The target is a glutaredoxin-like protein from Protostomia, or possibly one domain of it: MILSCQSPPGKRLPELTLYTKTPCPLCDDALEALSPALHRVTLRKVDITLPENRRWYKLYRYDIPVFHLNGAFLMKHRGDMKVLLEALEAWEGAESR

The starting antibody Fv, with each chain numbered sequentially, is: VH: QVQLVESGGGLIQPGGSLRLSCAASGFAFKLENMSWVRQAPGKGLEWVSVIDNRGNINYADSVKGRFTISRDNSKNTLYLQMNSLRAEDTAVYYCARLNETGQSFEYWGQGTLVTVSS VL: QSALTQPPSASGSPGQSVTISCTGTSSDDDLEEAISWYQQHPGKAPKLMIYEDSKRASGVPDRFSGSKSGNTASLTVSGLQAEDEADYYCSSTDPETLSSVFGGGTKLTVL

Here is the predicted structure of the unmutated complex.
């Protein structure tokens, strides 16, 4: 029986955005620290050194890793599981009502 | 099922004050960046103000010093206190949520009309 | 943050394509900030059509496309249909301050 993870059609996971560069060992470490909860998000990586991301380079070049959740700032410098879990619980609670 | 419902609009004389509210539901309000956008009758959209999820605030120059945006995360409500109202503040006021990289307005309310007239 | 200039009107016949421009006018040579596009029918709230210059919002048909080059962003509506008759606004948002500007709007008429 697979009912515990089922959601209505059209329900989506929040997008977790990692602002990073290649290579970024600190970014890799931050993401690894969050790995137990990554199945609860859609992960998007933004390489701030690419030409199309110059606005993010100007904003975040000294702060990466930076995480946004569903477009809004979440945390920077590290992957803090407590911060992510609290945000996910809030988001999932609002989604389920 | 994201919903944004504005209220508090009405008719007011120049120099008066109104407080607009936006009741939010269907999303984790405290995590999101929220904005007010207005539209004068027959005119285009004009951004008014933003408050981010950390409480940082910015205003359009046309309202700075007269309008105050605020939020109450325990009530899932966004506010706009409008003081020293002028005829040019006459508009439909929309509550909007920033989404998808925080740079676009994906969700909008239906708007509440503010009319400033003698 | 650049002011955004749009033509006040545009028109095309059913089945044709129309392109609406959005041009920056301030101190930057190029539009660096992401451009979004909104459709508004009379009496309705705006609807997000395009974000991050060229990405379609959920449920937006692929006949709507966006692009950006230099200081100009463009919205192209192909295969024009009667329901495309509306006002269209471009917008940019500063990622640091979250301050936004809107273009003046373009009334699209389907002939």
């Amino acid at each position: 029986m697979i009912l515990s993870c089922q959601s209505p059609p059209g329900k989506r996971l929040p997008e977790l955005t990692l602002y990073t560069k290649t290579p970024c060992p600190l970014c890799d470490d931050a993401l690894e620290a969050l790995s137990p909860a990554l199945h609860r998000v859609t992960l998007r990586k933004v390489d701030i050194t690419l030409p199309e991301n110059r606005r993010w380079y100007k904003l975040y070049r000294y702060d990466i890793p930076v995480f946004h959740l569903n477009g809004a700032f979440l945390m920077k410098h590290r992957g803090d599981m407590k911060v992510l879990l609290e945000a996910l619980e809030a988001w999932e609670g609002a989604e389920s009502r | 099922q994201v919903q944004l419902v504005e209220s508090g609009g009405g008719l007011i004389q120049p120099g008066g004050s109104l407080r607009l509210s936006c009741a939010a539901s269907g999303f984790a309000f405290k995590l999101e960046n929220m904005s007010w956008v207005r539209q004068a009758p027959g005119k285009g959209l004009e951004w008014v103000s933003v408050i981010d999820n950390r409480g940082n605030i910015n205003y359009a120059d046309s309202v700075k010093g007269r309008f105050t945006i605020s939020r109450d995360n325990s009530k899932n409500t966004l506010y706009l206190q409008m003081n020293s109202l002028r005829a040019e503040d006459t508009a439909v006021y929309y509550c909007a949520r920033l989404n998808e990289t925080g740079q676009s307005f994906e969700y909008w309310g239906q708007g509440t009309l503010v009319t400033v007239s003698s | 943050q650049s002011a955004l200039t749009q033509p006040p009107s545009a028109s095309g016949s059913p089945g044709q394509s129309v392109t609406i421009s959005c041009t920056g006018t301030s101190s930057d040579d190029d539009l660096e900030e992401a451009i979004s596009w909104y459709q508004q029918h009379p009496g309705k709230a705006p609807k997000l059509m395009i974000y991050e210059d060229s990405k379609r919002a959920s449920g937006v048909p692929d006949r709507f496309s966006g692009s950006k080059s230099g200081n100009t962003a463009s919205l192209t509506v192909s295969g024009l249909q009667a329901e495309d008759e509306a006002d269209y606004y471009c917008s940019s948002t500063d990622p640091e301050t979250l301050s936004s500007v809107f273009g003046g709007g373009t009334k699209l008429t389907v002939l």

All structures here, and all verdicts on whether a change helps binding, are computed rather than measured.

After VL Glu33Tyr and VL Glu52Ala, does the binder hold the target more or less avidly? Far less avidly, the prediction says, so neither change is kept. In the starting design, our reference, VL Glu52 forms a salt bridge with target Arg44 and VL Glu33 grazes target Arg55. The mutant cannot be placed reliably on the target. Removing two negative charges near arginines may be the cause, but the pair cannot be disentangled.

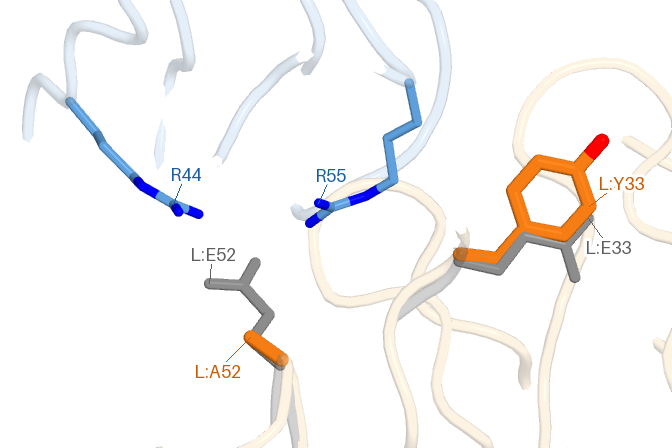
VL Glu33Tyr and Glu52Ala are laid onto the reference pose near target Arg44 and Arg55, with old side chains gray, new ones orange and target residues blue. Only one of the repeated predictions is pictured each time, with dashes for its possible hydrogen bonds; only those that persist from model to model count as bonds in the text.

How would you characterise the impact of VH Phe27Ala on the bound state? The bound state is predicted to be greatly destabilised, and the change is dropped. This CDR-H1 phenylalanine only brushes target Ala94, yet without it no dependable pose emerges. So faint a contact does not explain the loss; perhaps the ring supports the shape of its own loop.

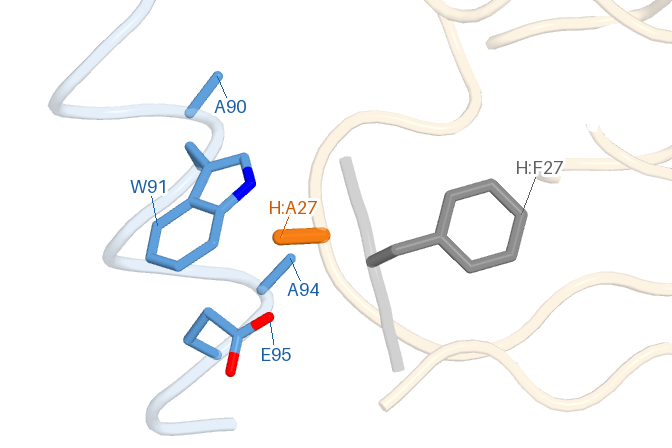
VH Phe27Ala is laid onto the reference pose beside target Ala90, Trp91 and Ala94.

Can you tell me whether VH Asn33Glu improves or worsens binding? It worsens predicted binding severely, so the asparagine stays. VH Asn33 lies at the end of CDR-H1, in slight contact with target Ala72, and the mutant has no trustworthy pose. A longer, charged side chain may fit poorly against this uncharged stretch of the target.

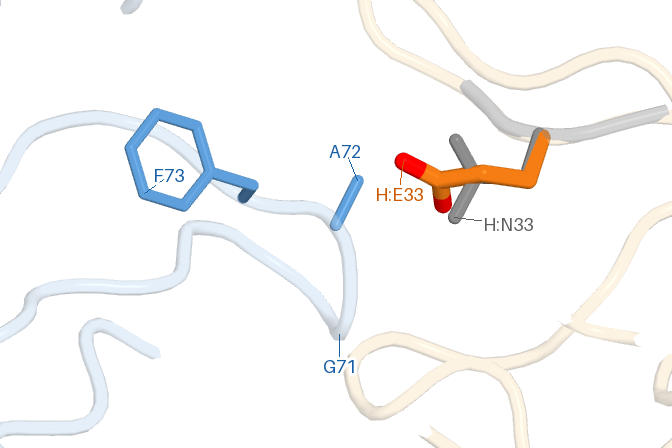
VH Asn33Glu is laid onto the reference pose beside target Gly71, Ala72 and Phe73.

With VH Glu106Asp, is the target bound more or less avidly? Much more avidly in the model, and this mutant becomes the reference. Neither acid makes a lasting target contact from this CDR-H3 position, so the effect appears indirect. VH Asn99 trades a hydrogen bond to target Asn70 for packing against target Gly71, while VH Glu100 settles against target His68 and hydrogen-bonds to the backbone of target Phe73. VH Leu31 loses contact with target Trp91. Shortening the side chain by one carbon may let CDR-H3 sit better along the target's strands.

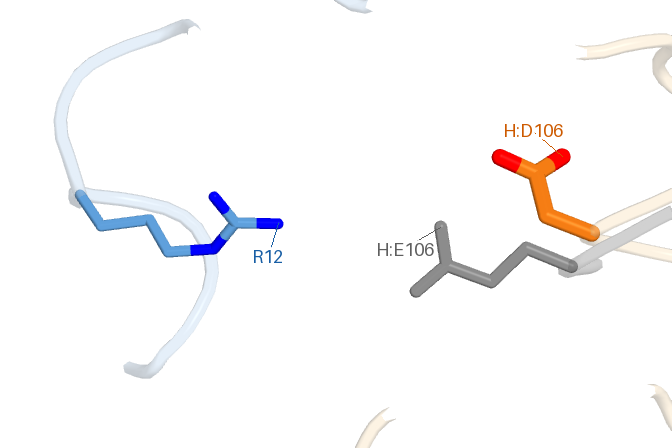
VH Glu106Asp is shown with target Arg12.

What do VH Phe27Leu and VL Glu52Tyr together do to the bound state? Its computed stability is about the same, and the reference stands. VH Leu27 skims target Ala94 just as the phenylalanine did. In CDR-L2, VL Tyr52 gives up the salt bridge to target Arg44, instead resting against target Arg55 and Trp56 and hydrogen-bonding to the latter. Other contacts shift too: VH Arg97 gains a hydrogen bond to the backbone of target Asn70, and VL Pro95 leaves target Trp56. Gains and losses may cancel, so the salt bridge seems replaceable in this setting.

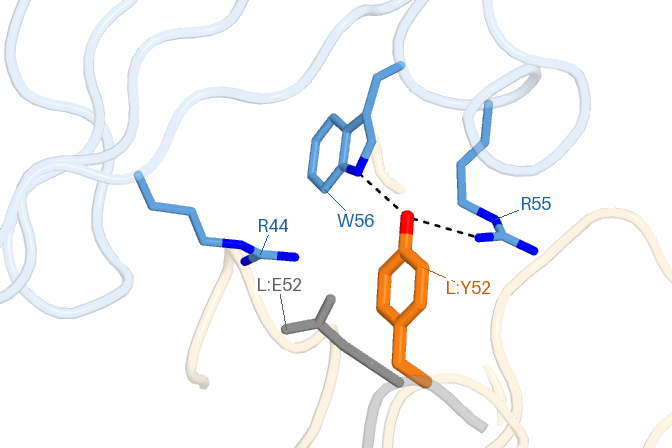
VL Glu52Tyr is shown with target Arg44, Arg55 and Trp56.

Do VH Ala28Trp and VH Leu31Tyr improve or worsen binding? They are predicted to worsen it greatly, and both are discarded. These CDR-H1 positions face a target helix. VH Trp28 lies against target Ala90, as the alanine did, while VH Tyr31 keeps the leucine's contact with target Ala87 but loses that with Ala90. The rings gain no new partners and may be too bulky for a closely fitting surface, though either could be responsible.

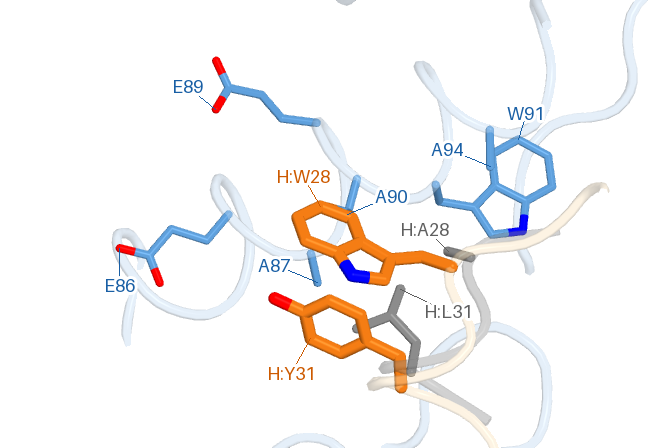
VH Ala28Trp and Leu31Tyr are shown with target Ala87, Ala90, Trp91 and Ala94.

After VH Gly26Leu, does the binder bind more or less avidly? Apparently neither: predicted binding is essentially unchanged, and the glycine stays. It barely reaches target Ala94, and the leucine only grazes target Arg97. At this edge of the interface, a hydrophobic side chain seems to find little to bury itself against.

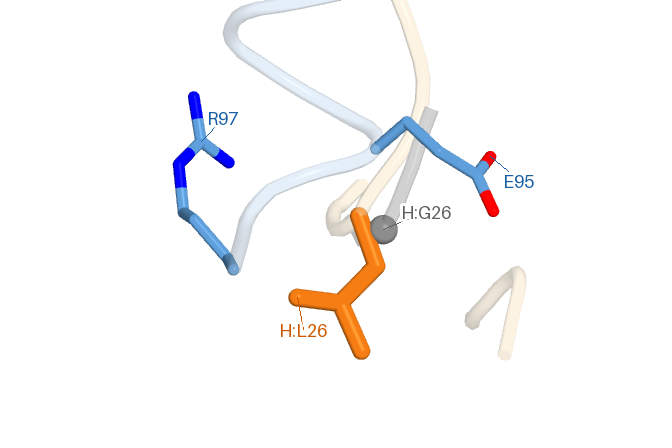
VH Gly26Leu is shown with target Glu95 and Arg97.

How does VH Arg54Tyr affect the bound state? The modelled complex is strongly destabilised, so the change is not kept. Like the arginine, this CDR-H2 tyrosine leans on target Phe73, and it adds a hydrogen bond to the backbone of target Leu74. But the pose shifts: VH Ala28 loses target Ala90, and VH Asn99 and Thr101 both lose target Gly71. Accommodating a rigid ring seems to cost more elsewhere than the new bond repays.

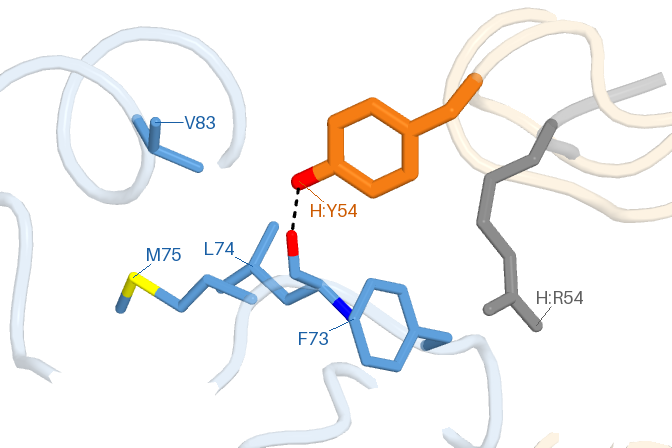
VH Arg54Tyr is shown with target Phe73, Leu74 and Met75.

Is binding better or worse with VH Gly26Gln? Neither; it looks neutral in the prediction, and the reference is retained. Where glycine brushes target Ala94, glutamine brushes both that residue and target Arg97. A polar side chain does no more than leucine did, suggesting that this position contributes little.

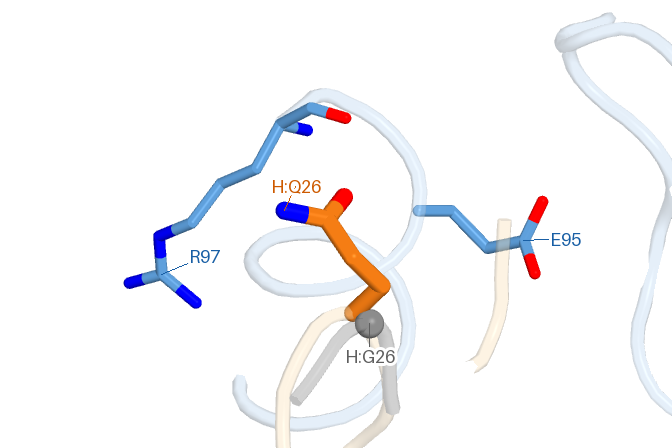
VH Gly26Gln is shown with target Glu95 and Arg97.

Does VH Glu32Met make the binder more or less avid? More avid, by computation, and this mutant is the new reference. The CDR-H1 glutamate hardly touches target Asn70 and Ala72, whereas methionine nestles against both and against target Trp91. VH Phe27 and Ala28 now also meet that tryptophan, although VH Leu31 loses target Ala90. A flexible, nonpolar side chain probably suits this spot because it can cover the indole ring without burying a charge.

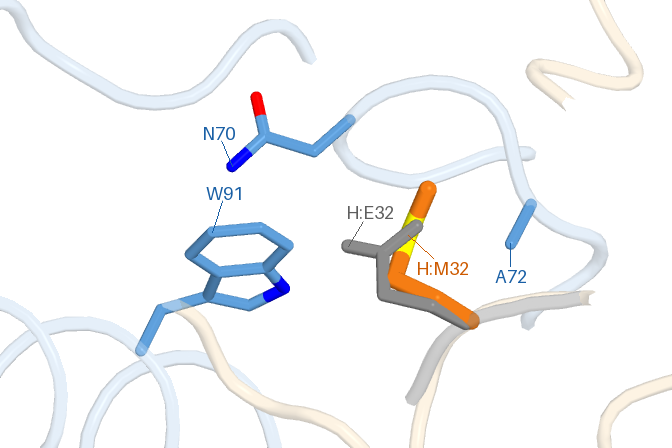
VH Glu32Met is shown with target Asn70, Ala72 and Trp91.

How would you describe the impact of VH Glu100Arg and VH Gly102Arg on the bound state? It is predicted to be stabilised, and both changes pass into the reference. VH Arg100 preserves the glutamate's packing on target His68 and its backbone-to-backbone hydrogen bond with target Gly71, but loses the bond to target Phe73. VH Arg102, replacing a glycine with no steady contact, forms a salt bridge with target Glu15, although it also approaches the like charge of target Arg44.

Nearby, VH Asn33 gains a hydrogen bond to the backbone of target Gly71 and VH Gln103 packs against target Arg55, while VH Thr101 lets go of Gly71 and VH Met32 of target Asn70. The new salt bridge is a plausible source of the gain, but neither arginine is tested alone.

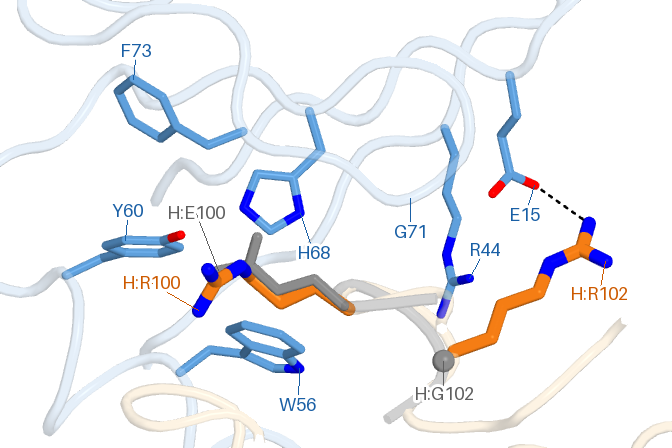
VH Glu100Arg and Gly102Arg are shown with target Glu15, Arg44, His68, Gly71 and Phe73.

Would you expect VH Arg54Gln to improve or worsen binding? Neither, according to the model, so the arginine remains. Glutamine still lies against target Phe73 and removes a positive charge from beside target Lys76, with no evident benefit. Taken with the tyrosine mutant, this suggests that a slender, flexible side chain matters more here than charge.

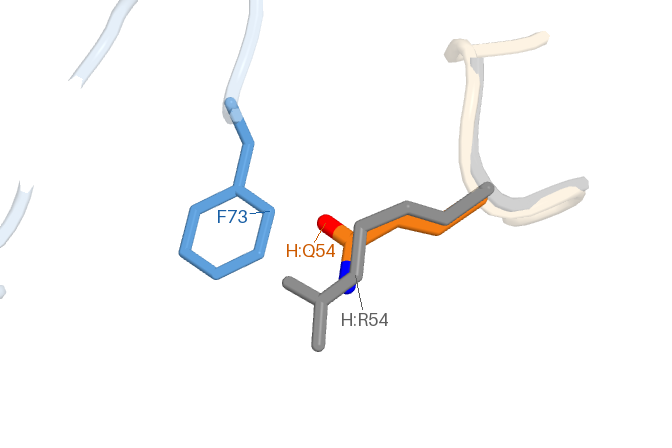
VH Arg54Gln is shown with target Phe73.

After VH Ala28Phe and VH Gln103Tyr, is the target held more or less avidly? Less avidly, the model indicates, and both are set aside. VH Phe28 touches the same target residues as the alanine, Ala90 and Trp91. VH Tyr103 moves the glutamine's packing and hydrogen bonding from target Arg55 to Trp56. Meanwhile, VH Leu31 slides from target Ala87 to Leu69, Ala72 and Trp91, and VH Asn99 loses target Gly71. Crowding at VH position 28 would fit the earlier tryptophan mutant, but both results involve a second change.

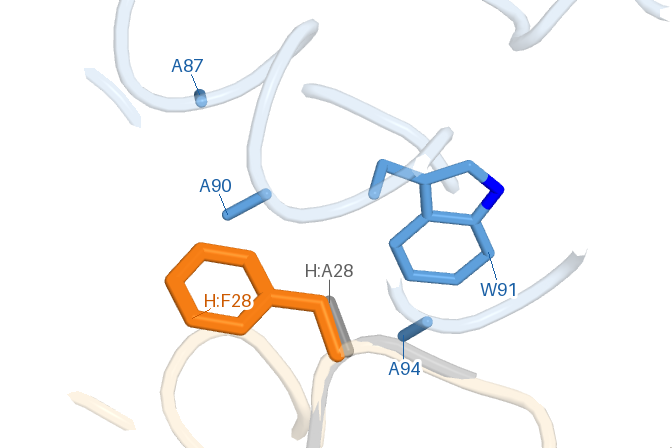
VH Ala28Phe is shown with target Ala87, Ala90, Trp91 and Ala94.

What is the effect of VH Gln103Phe on the bound state? Its predicted stability is practically unaltered, and the change is not adopted. The ring spans target Arg55 and Trp56 but cannot make the glutamine's side-chain hydrogen bond. VL Pro95 also loses target Arg55, and VH Thr101 loses target Thr17. The wider packing seems only to offset these losses, though it shows that a ring can fit here.

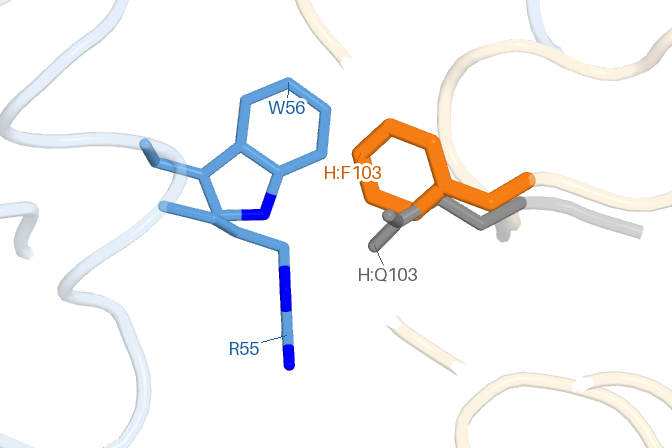
VH Gln103Phe is shown with target Arg55 and Trp56.

Can you say whether VL Glu32Trp helps or hurts binding? It is computed to do neither, so the reference holds. The CDR-L1 glutamate rests on target Arg54 and forms a salt bridge with target Lys58. Tryptophan keeps the first contact and loses the second, while its backbone hydrogen-bonds to target Arg55; VH Gln103 stops packing against that arginine. This basic helix appears to accept an acid or an aromatic about equally.

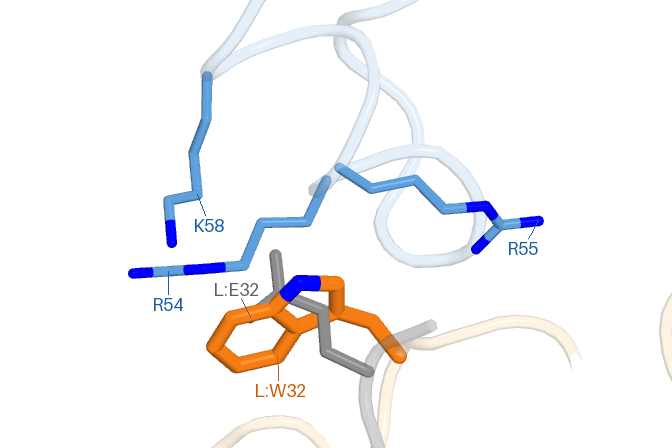
VL Glu32Trp is shown with target Arg54, Arg55 and Lys58.

With VH Phe27Ala and VH Asn99Met, does the binder bind more or less avidly? Less avidly in the prediction, and neither is carried forward. VH Ala27 loses the ring's contact with target Trp91 and merely skims target Ala90 and Ala94. VH Met99 adds target Asn70 to the asparagine's contact with Gly71. VH Leu31 gains target Trp91 and VH Thr101 regains Gly71, but VH Ala28 loses target Ala90, VH Asn33 its bond to Gly71, and VH Gln103 its packing on target Arg55. The alanine is the likelier cause, since it was damaging alone; the methionine's own effect is unknown.

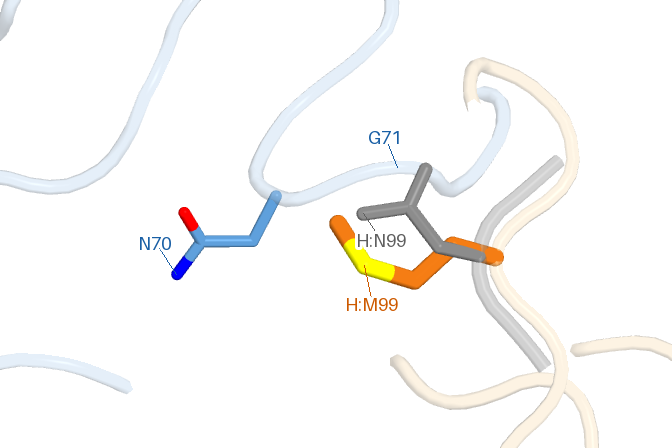
VH Asn99Met is shown with target Asn70 and Gly71.

The best design overall carries VH Glu32Met, Glu100Arg, Gly102Arg and Glu106Asp. It has a confidently modelled interface and is predicted to bind far better than the starting antibody: VH: QVQLVESGGGLIQPGGSLRLSCAASGFAFKLMNMSWVRQAPGKGLEWVSVIDNRGNINYADSVKGRFTISRDNSKNTLYLQMNSLRAEDTAVYYCARLNRTRQSFDYWGQGTLVTVSS VL: QSALTQPPSASGSPGQSVTISCTGTSSDDDLEEAISWYQQHPGKAPKLMIYEDSKRASGVPDRFSGSKSGNTASLTVSGLQAEDEADYYCSSTDPETLSSVFGGGTKLTVL

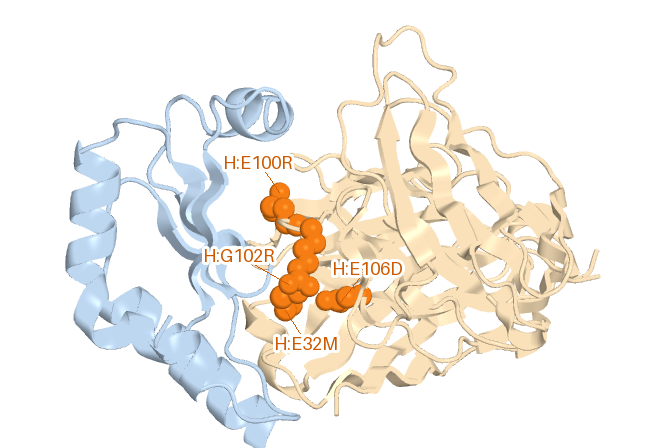
The final complex is shown with the target pale blue, the binder pale orange and side chains that differ from the start as orange spheres.

So what does this target want from a binder? The predictions favor nonpolar CDR-H1 packing around target Ala87, Ala90 and Trp91, with methionine at VH 32, a sizeable hydrophobic residue at VH 27, and alanine and leucine retained at VH 28 and 31. Along the target's strands and the Gly71 loop, they favor backbone hydrogen bonds from VH Asn33, Asn53 and Arg100, and a flexible side chain at VH 54 against target Phe73. In CDR-H3 they favor aspartate at VH 106, apparently for an indirect reason, and the arginine pair at VH 100 and 102, which covers target His68 and reaches Glu15.

The basic patch of target Arg44, Arg54, Arg55 and Lys58 is more permissive. Glutamates at VL 32 and 52 and glutamine at VH 103 serve it, and aromatics can stand in without a predicted gain. The predictions argue against alanine at VH 27, glutamate at VH 33 and tyrosine at VH 54. Less certainly, because these changes came in pairs, they also discourage large rings at VH 28 and 31 and removing both acids at VL 33 and 52.